The target is a DUF1805 domain-containing protein from Massilicoli timonensis, possibly just one domain of it. The site spans its N-terminal strand, neighbouring strand residues and a glutamate-rich helix.

Target sequence: MKTMQLHGEYFIAVTIRLPHNEIRLITCTHGILCTAQFSVSFTQEHRSQCVMAIVEQGDSFEELLESQIISCTAAAAAKGITVGMSGEEALFGMFS

The binder, a nanobody numbered sequentially along its chain, started as: DVQLVESGGGLVNPGGSLRLSCAASGRTSSIRAMGWFRQAPGKEREFVVAIVGTIIILDAVSLEGRFTISRDNAKNTVYLQINSLRPEDTAVYYCASQGRDSRSDIDDESSYQYWGQGTLVTVSS

Computed backbone of the complex, before any changes:
């Protein structure tokens, strides 16, 4: 795990290294920006309580931040996060 | 090609501060990320901090609030401010850059193509 600083805010950058794959996510106390692959590890009930924004792929942290989110949880939507935002916009939307 | 020149190393007392500089020249428009690595005597080189665009990735242990990275785009120079220096910070500090065609994480040493010669920081004990 590494600390990520972006526009004066602090996040946790996580890389999970698997034998044939890597899974990346960016998290803070306000929510999670992750890939579709990672999001399937949560039950539907747990996802409904979590502020989560989901992109298709994240082969780098830059890709997570630059990609458009393809889905988000109801808790994220309640904060104004919408499909089509960049991952960065969604992350900062979690602070609202 | 990219040339990287570190400066600012030296001998310092514990609790002191140093500001390291890394000036980039050559094809600087091809640079995606610039970072700092360090190698203490008898140890493997380790990641300290890197910057790409507005994203800063830091090693949580080395951070303890003592390391600050900044960049001057007009001078193509990256700075590493090290405060509250400790004897365990003694190392050769290397600047490195990663090209725009790299898709690897910016904390991965193997993804860096261009390296400076290093600047020695010695913290007296």
């Amino acid at each position: 795990m590494k600390t990520m600083q972006l526009h004066g805010e602090y996040f946790i950058a996580v890389t999970i290294r698997l034998p044939h794959n890597e899974i990346r996510l960016i998290t803070c106390t306000h929510g999670i920006l992750c890939t579709a692959q990672f999001s399937v590890s949560f039950t539907q009930e747990h996802r409904s309580q979590c502020v989560m924004a989901i992109v298709e792929q994240g082969d780098s942290f830059e890709e997570l931040l630059e990609s458009q989110i393809i889905s988000c949880t109801a808790a994220a939507a309640a904060k104004g996060i919408t499909v089509g935002m960049s991952g960065e916009e969604a992350l900062f939307g979690m602070f609202s | 090609d990219v040339q990287l020149v570190e400066s600012g190393g030296g001998l310092v007392n514990p609790g002191g501060s140093l500001r390291l500089s890394c000036a980039a020249s050559g094809r600087t428009s091809s640079i995606r990320a610039m970072g700092w690595f360090r190698q203490a005597p008898g140890k493997e080189r380790e990641f300290v901090v890197a910057i790409v665009g507005t994203i800063i990735i830091l090693d949580a242990v080395s951070l303890e609030g003592r390391f600050t990275i900044s960049r001057d785009n007009a001078k193509n120079t990256v700075y590493l401010q090290i405060n509250s220096l400790r004897p365990e910070d003694t190392a050769v500090y290397y600047c490195a850059s990663q090209g725009r065609d790299s898709r690897s994480d910016i904390d991965d040493e193997s993804s860096y193509q261009y390296w400076g010669q290093g600047t020695l920081v010695t913290v007296s004990s």

Every structure and binding effect here is a computed prediction, with nothing measured. In the starting model, the binder's CDR2 paired with the target's N-terminal strand, while CDR1 and CDR3 supplied salt bridges. Each step was built on the current lead and compared with it.

## Step 1: Asp59Val

Asp59Val was predicted to be deleterious. This CDR2 aspartate had only grazed target Lys2, yet the valine variant could not be placed reliably. So faint a contact hardly explains that, though charge attraction may have mattered.

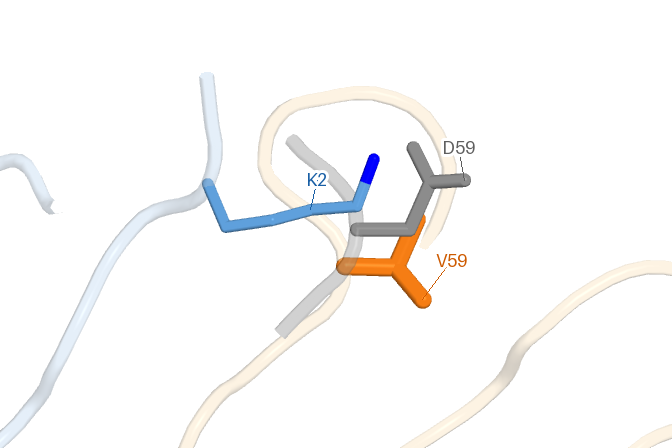
Asp59Val beside target Lys2, with the old side chain gray, the new one orange and the target blue. Dashes in these pictures mark polar contacts in a single prediction; the text goes by what most predictions agree on, which may be fewer bonds.

## Step 2: Asp105Phe/Asp107Gln

With Asp105Phe/Asp107Gln, the modelled interface deteriorated. In CDR3, Asp105 had formed a salt bridge with target Arg24 and a hydrogen bond with Thr15, while Asp107 paired with target Lys2. Removing both charges left no dependable pose, and the blame cannot be divided.

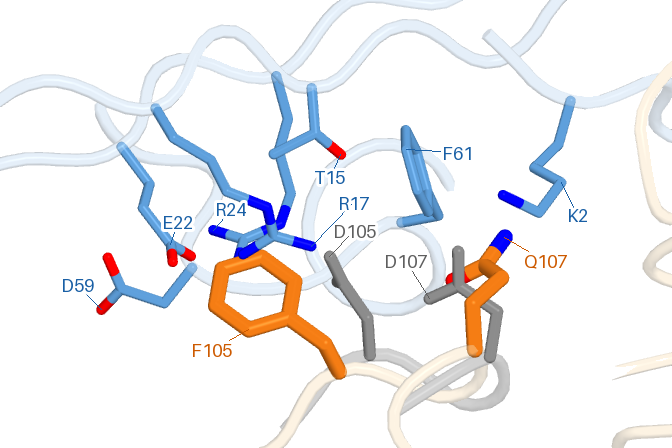
Asp105Phe/Asp107Gln overlaid on the earlier pose, near target Lys2, Thr15, Arg24 and Phe61.

## Step 3: Leu58Asn

Leu58Asn was predicted to be neutral, so the lead stayed. Both residues made the same CDR2 backbone hydrogen bond to the backbone of target Thr3, an interaction needing no particular side chain.

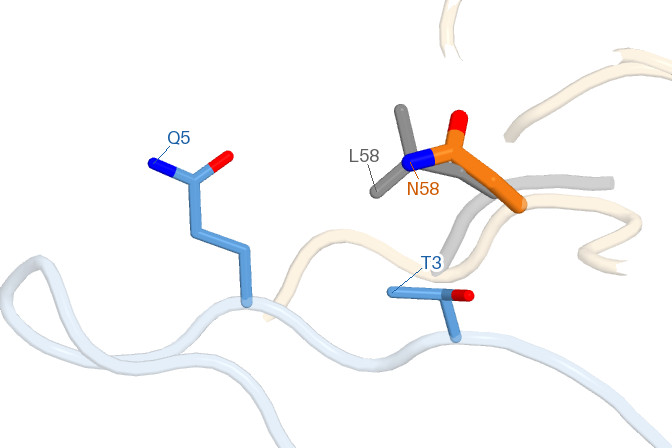
Leu58Asn with target Thr3 and Gln5.

## Step 4: Asp59Phe

The prediction for Asp59Phe was harmful. An aromatic ring in place of the acid near target Lys2 left the binding mode uncertain, as valine had, suggesting that hydrophobic residues suit this position poorly.

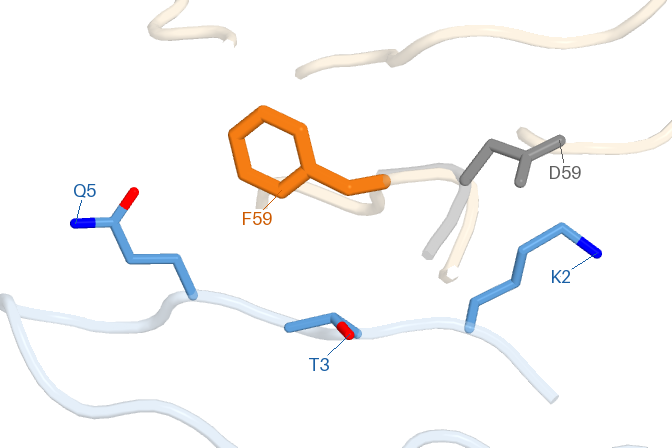
Asp59Phe with target Lys2, Thr3 and Gln5.

## Step 5: Arg32Leu/Arg103Thr

Arg32Leu/Arg103Thr was predicted to be deleterious. Arg32 in CDR1 and Arg103 in CDR3 had formed salt bridges with target Glu62 and Glu63, respectively. No convincing pose emerged without them, perhaps because the acidic helix lost two partners at once.

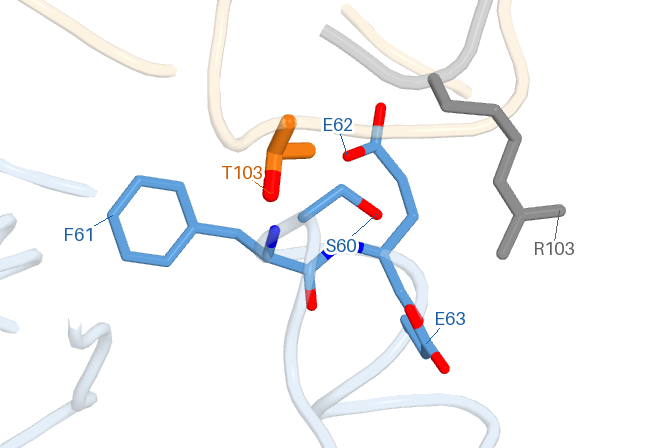
Arg103Thr overlaid on the earlier pose, near target Glu62 and Glu63.

## Step 6: Thr54Arg/Arg100Lys

The modelled interface improved with Thr54Arg/Arg100Lys, which became the current lead. In CDR2, Thr54 had rested against target His7, whereas the longer arginine reached Glu88 for a salt bridge. Binder Phe47 and Ile56 lost packing against target Lys2 and Gln5. CDR3 position 100 made no lasting contact either way, so Arg54 is the likelier contributor, though it was not tested alone.

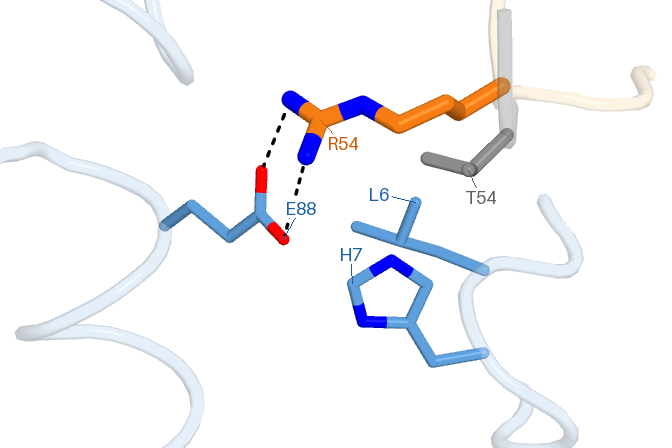
Thr54Arg with target Leu6, His7 and Glu88.

## Step 7: Arg32Phe/Asp107Gln

Arg32Phe/Asp107Gln was predicted to be very harmful. It removed the salt bridges to target Glu62 and Lys2 together, and the nanobody no longer settled into a clear pose. Either loss could have been responsible.

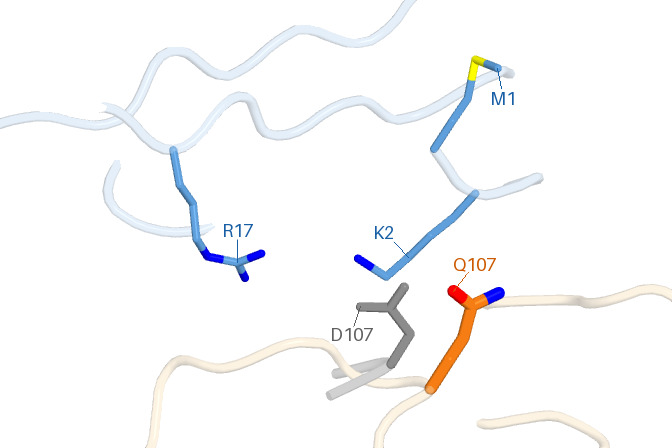
Asp107Gln with target Met1, Lys2 and Arg17.

## Step 8: Leu58Ser

Leu58Ser was predicted to be beneficial and was carried forward. Serine gave up leucine's packing against target Tyr10 but kept the backbone bond to Thr3, while binder Phe47 and Asp59 gained contact with target Lys2. A smaller side chain may have let this segment sit closer.

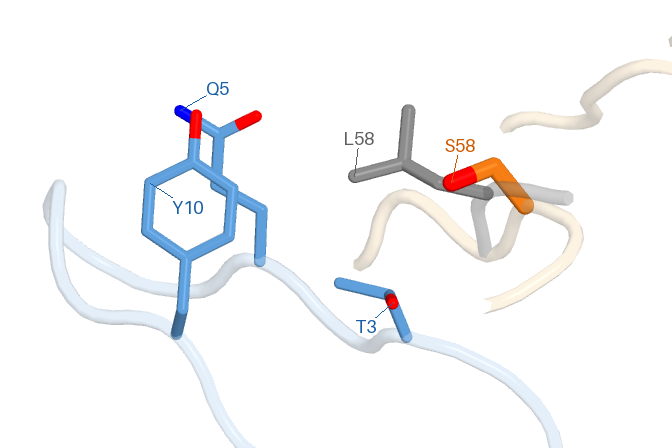
Leu58Ser with target Thr3, Gln5 and Tyr10.

## Step 9: Ile56Asn/Asp59Trp

After Ile56Asn/Asp59Trp, the modelled interface deteriorated sharply. Ile56 in CDR2 had lain against target Gln5, backbone bonded to backbone, and Asp59 by now formed a salt bridge with target Lys2. The variant had no trustworthy pose, echoing earlier Asp59 replacements and revealing little about Asn56.

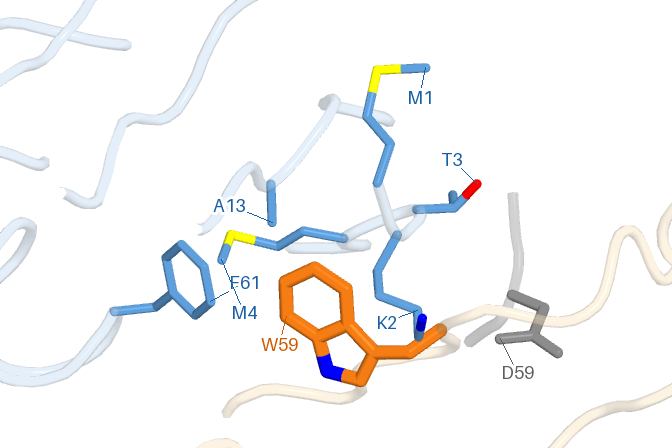
Asp59Trp overlaid on the earlier pose, near target Lys2, Thr3 and Met4.

## Step 10: Arg54Tyr/Asp59Ser

Arg54Tyr/Asp59Ser was predicted to be harmful. Tyrosine leaned on target Leu6 and His7 but lacked arginine's hydrogen bond to His7 and salt bridge to Glu88. Serine only brushed target Lys2, so two ion pairs had gone, plausibly outweighing the new packing.

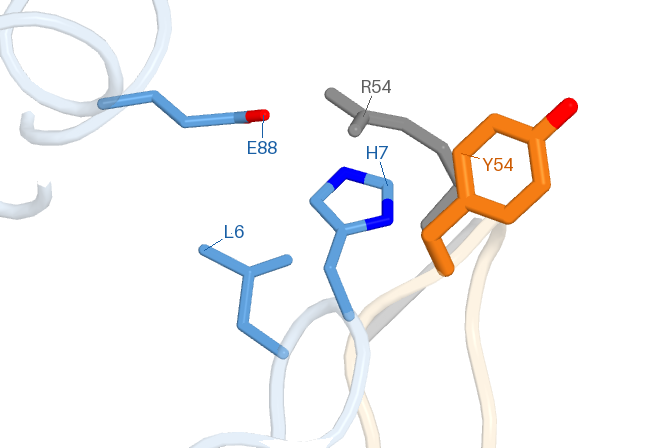
Arg54Tyr with target Leu6, His7 and Glu88.

## Step 11: Val52Ser

Val52Ser, in CDR2, was predicted to be helpful and joined the lead. Valine had merely touched target Glu62, whereas serine hydrogen-bonded to it, seemingly a better match for a carboxylate. Binder Arg54 also gained a salt bridge to target Glu66, and Ile57 reached target Phe61. Binder Asp105 lost its bonds to target Thr15 and Arg17, but also its unfavorable closeness to Glu22.

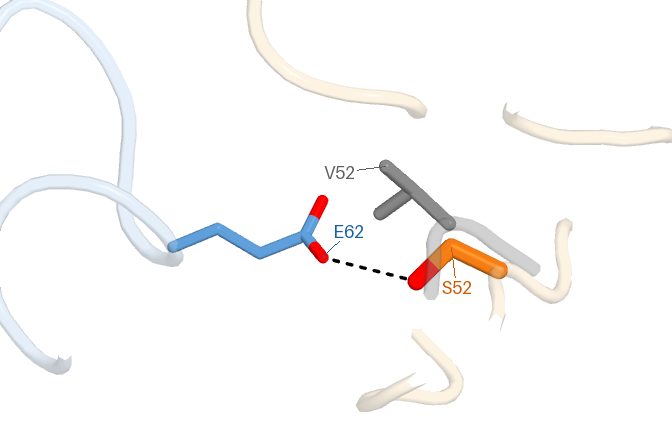
Val52Ser with target Glu62.

## Step 12: Arg54His

The modelled interface deteriorated with Arg54His. Arginine had bridged to target Glu66 and Glu88, while the shorter histidine lay against His7 instead. Binder Ser58 also lost hydrogen bonding to target Thr3, although Ile55 gained contact with target Leu65.

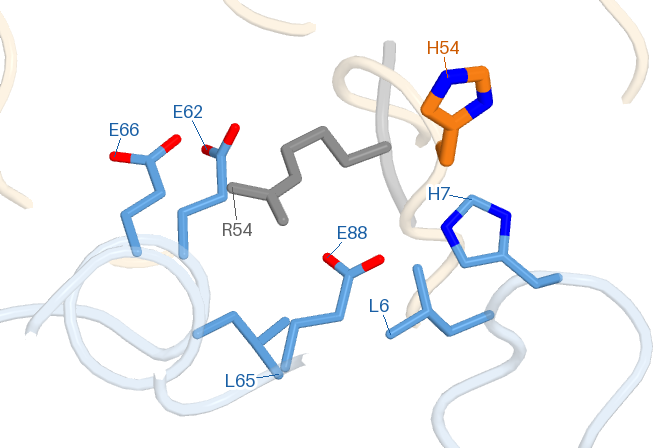
Arg54His with target His7, Glu66 and Glu88.

## Step 13: Arg54Asn

Arg54Asn was predicted to be deleterious. Asparagine likewise settled on target His7, abandoning both glutamates, with the same changes at binder Ile55 and Ser58. Both replacements probably lacked the reach to engage the helix.

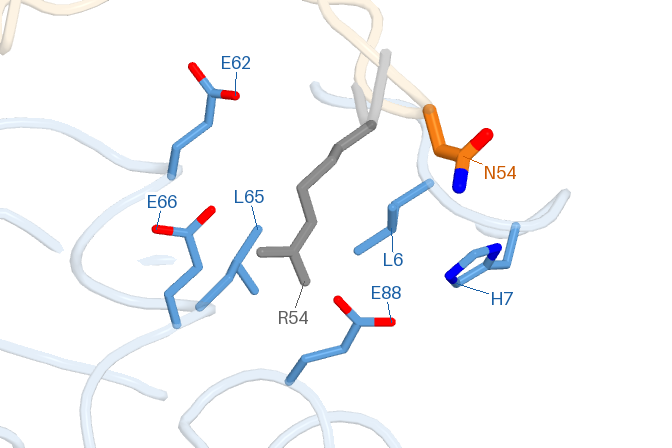
Arg54Asn with target His7, Glu66 and Glu88.

## Step 14: Ile57Thr/Ile106Tyr

Ile57Thr/Ile106Tyr was predicted to be strongly deleterious. Ile57 in CDR2 had covered target Lys2, Met4 and Phe61, of which threonine kept only Lys2. In CDR3, Tyr106 hydrogen-bonded to target Glu62, which isoleucine had scarcely reached, but binder Arg54 lost its bridge to target Glu66. Lost hydrophobic packing is a plausible cause, though tyrosine's bulk may have contributed.

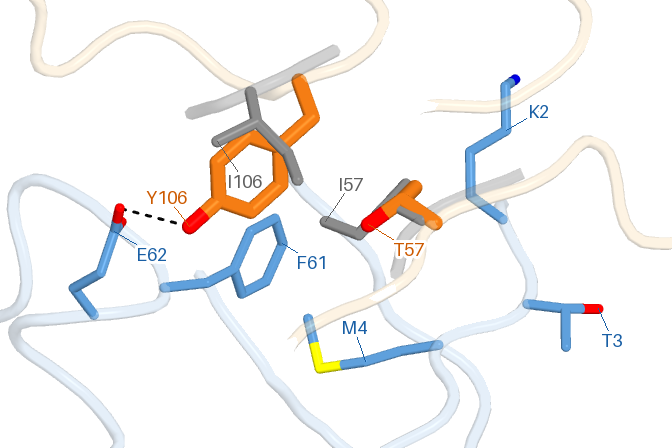
Ile57Thr/Ile106Tyr with target Lys2, Met4, Phe61 and Glu62.

## Step 15: Arg32His/Met at 54

Arg32His/Arg54Met improved the modelled interface and became the current lead. His32 replaced the salt bridge to target Glu62 with a hydrogen bond. Met54 gave up the bridges to target Glu66 and Glu88 and lay along Glu62, Leu65 and Glu66. Neither substitution was isolated, but the result suggests that position 54 needed length and flexibility more than charge.

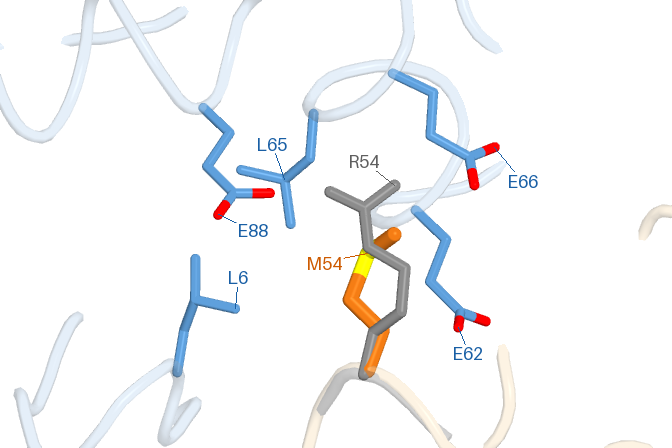
Arg54Met with target Glu62, Leu65, Glu66 and Glu88.

## Step 16: Asp107Phe

Asp107Phe was predicted to be highly harmful. The ring made contact with target Lys2 and Phe61, but the salt bridge to Lys2 disappeared. As a lone substitution, this was the clearest sign that packing could not replace the acid here.

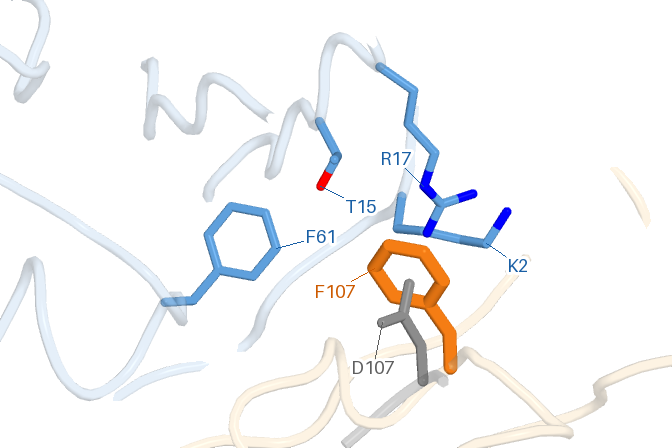
Asp107Phe with target Lys2, Arg17 and Phe61.

## Step 17: His32Arg/Ser58Asp

With His32Arg/Ser58Asp, the modelled interface deteriorated. Arg32 restored the salt bridge to target Glu62 in place of histidine's hydrogen bond, and Asp58 retained the backbone bond to target Thr3. These contacts do not account for the decline.

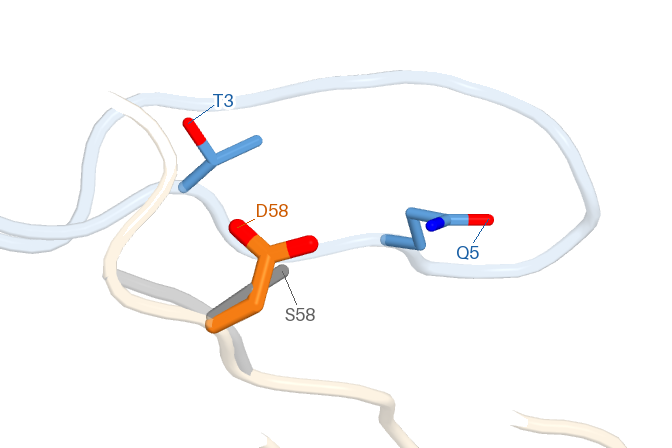
Ser58Asp with target Thr3 and Gln5.

## Step 18: Asp59Asn/Asp107Val

Asp59Asn/Asp107Val was predicted to be severely deleterious. Both acids had sat near target Lys2, Asp59 marginally and Asp107 in a salt bridge. With both neutralized, no reliable pose was found, consistent with that lysine needing an acidic partner.

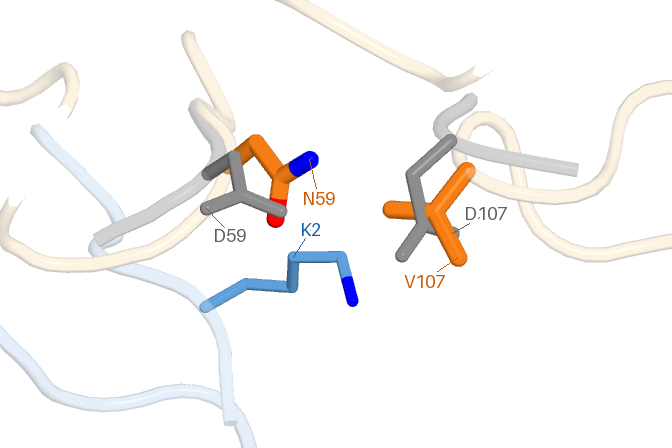
Asp59Asn/Asp107Val with target Lys2.

## What the target wants

The best design came from step 15 and carried Arg32His/Val52Ser/Thr54Met/Leu58Ser/Arg100Lys. Its interface was modelled with confidence and predicted to be far better than the starting one.

Final sequence: DVQLVESGGGLVNPGGSLRLSCAASGRTSSIHAMGWFRQAPGKEREFVVAISGMIIISDAVSLEGRFTISRDNAKNTVYLQINSLRPEDTAVYYCASQGKDSRSDIDDESSYQYWGQGTLVTVSS

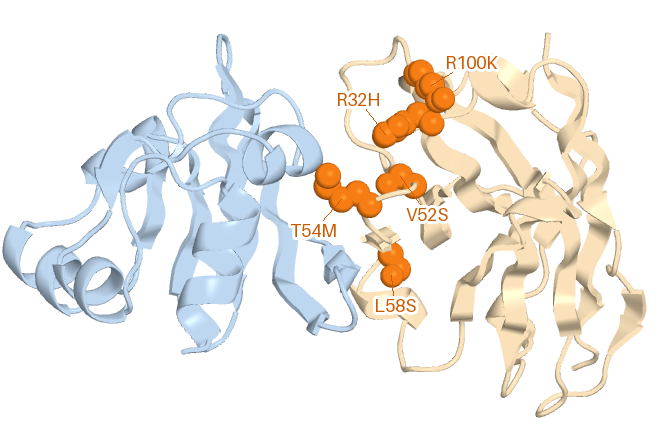
The whole final complex, with the target pale blue, the binder pale orange and side chains that differ from the start as orange spheres.

The predictions favor a CDR2 that pairs its backbone with target Thr3 and Gln5 through positions 58 and 56, with a small serine at 58. Binder Ile55 and Ile57 supply hydrophobic cover for target Met4, Leu6 and Phe61. Along the helix, the models favor hydrogen-bond donors for target Glu62, here Ser52 and His32, and a long, flexible side chain at 54, with methionine reaching target Leu65.

They also favor keeping the binder's acids: Asp107 against target Lys2, Asp59 nearby and, on less direct evidence, Asp105 against target Arg24. Every variant that replaced one of these fared worse. Short or ring-shaped replacements for the long residue at 54 also look best avoided, as, more tentatively, does trading Ile57 for a smaller polar residue.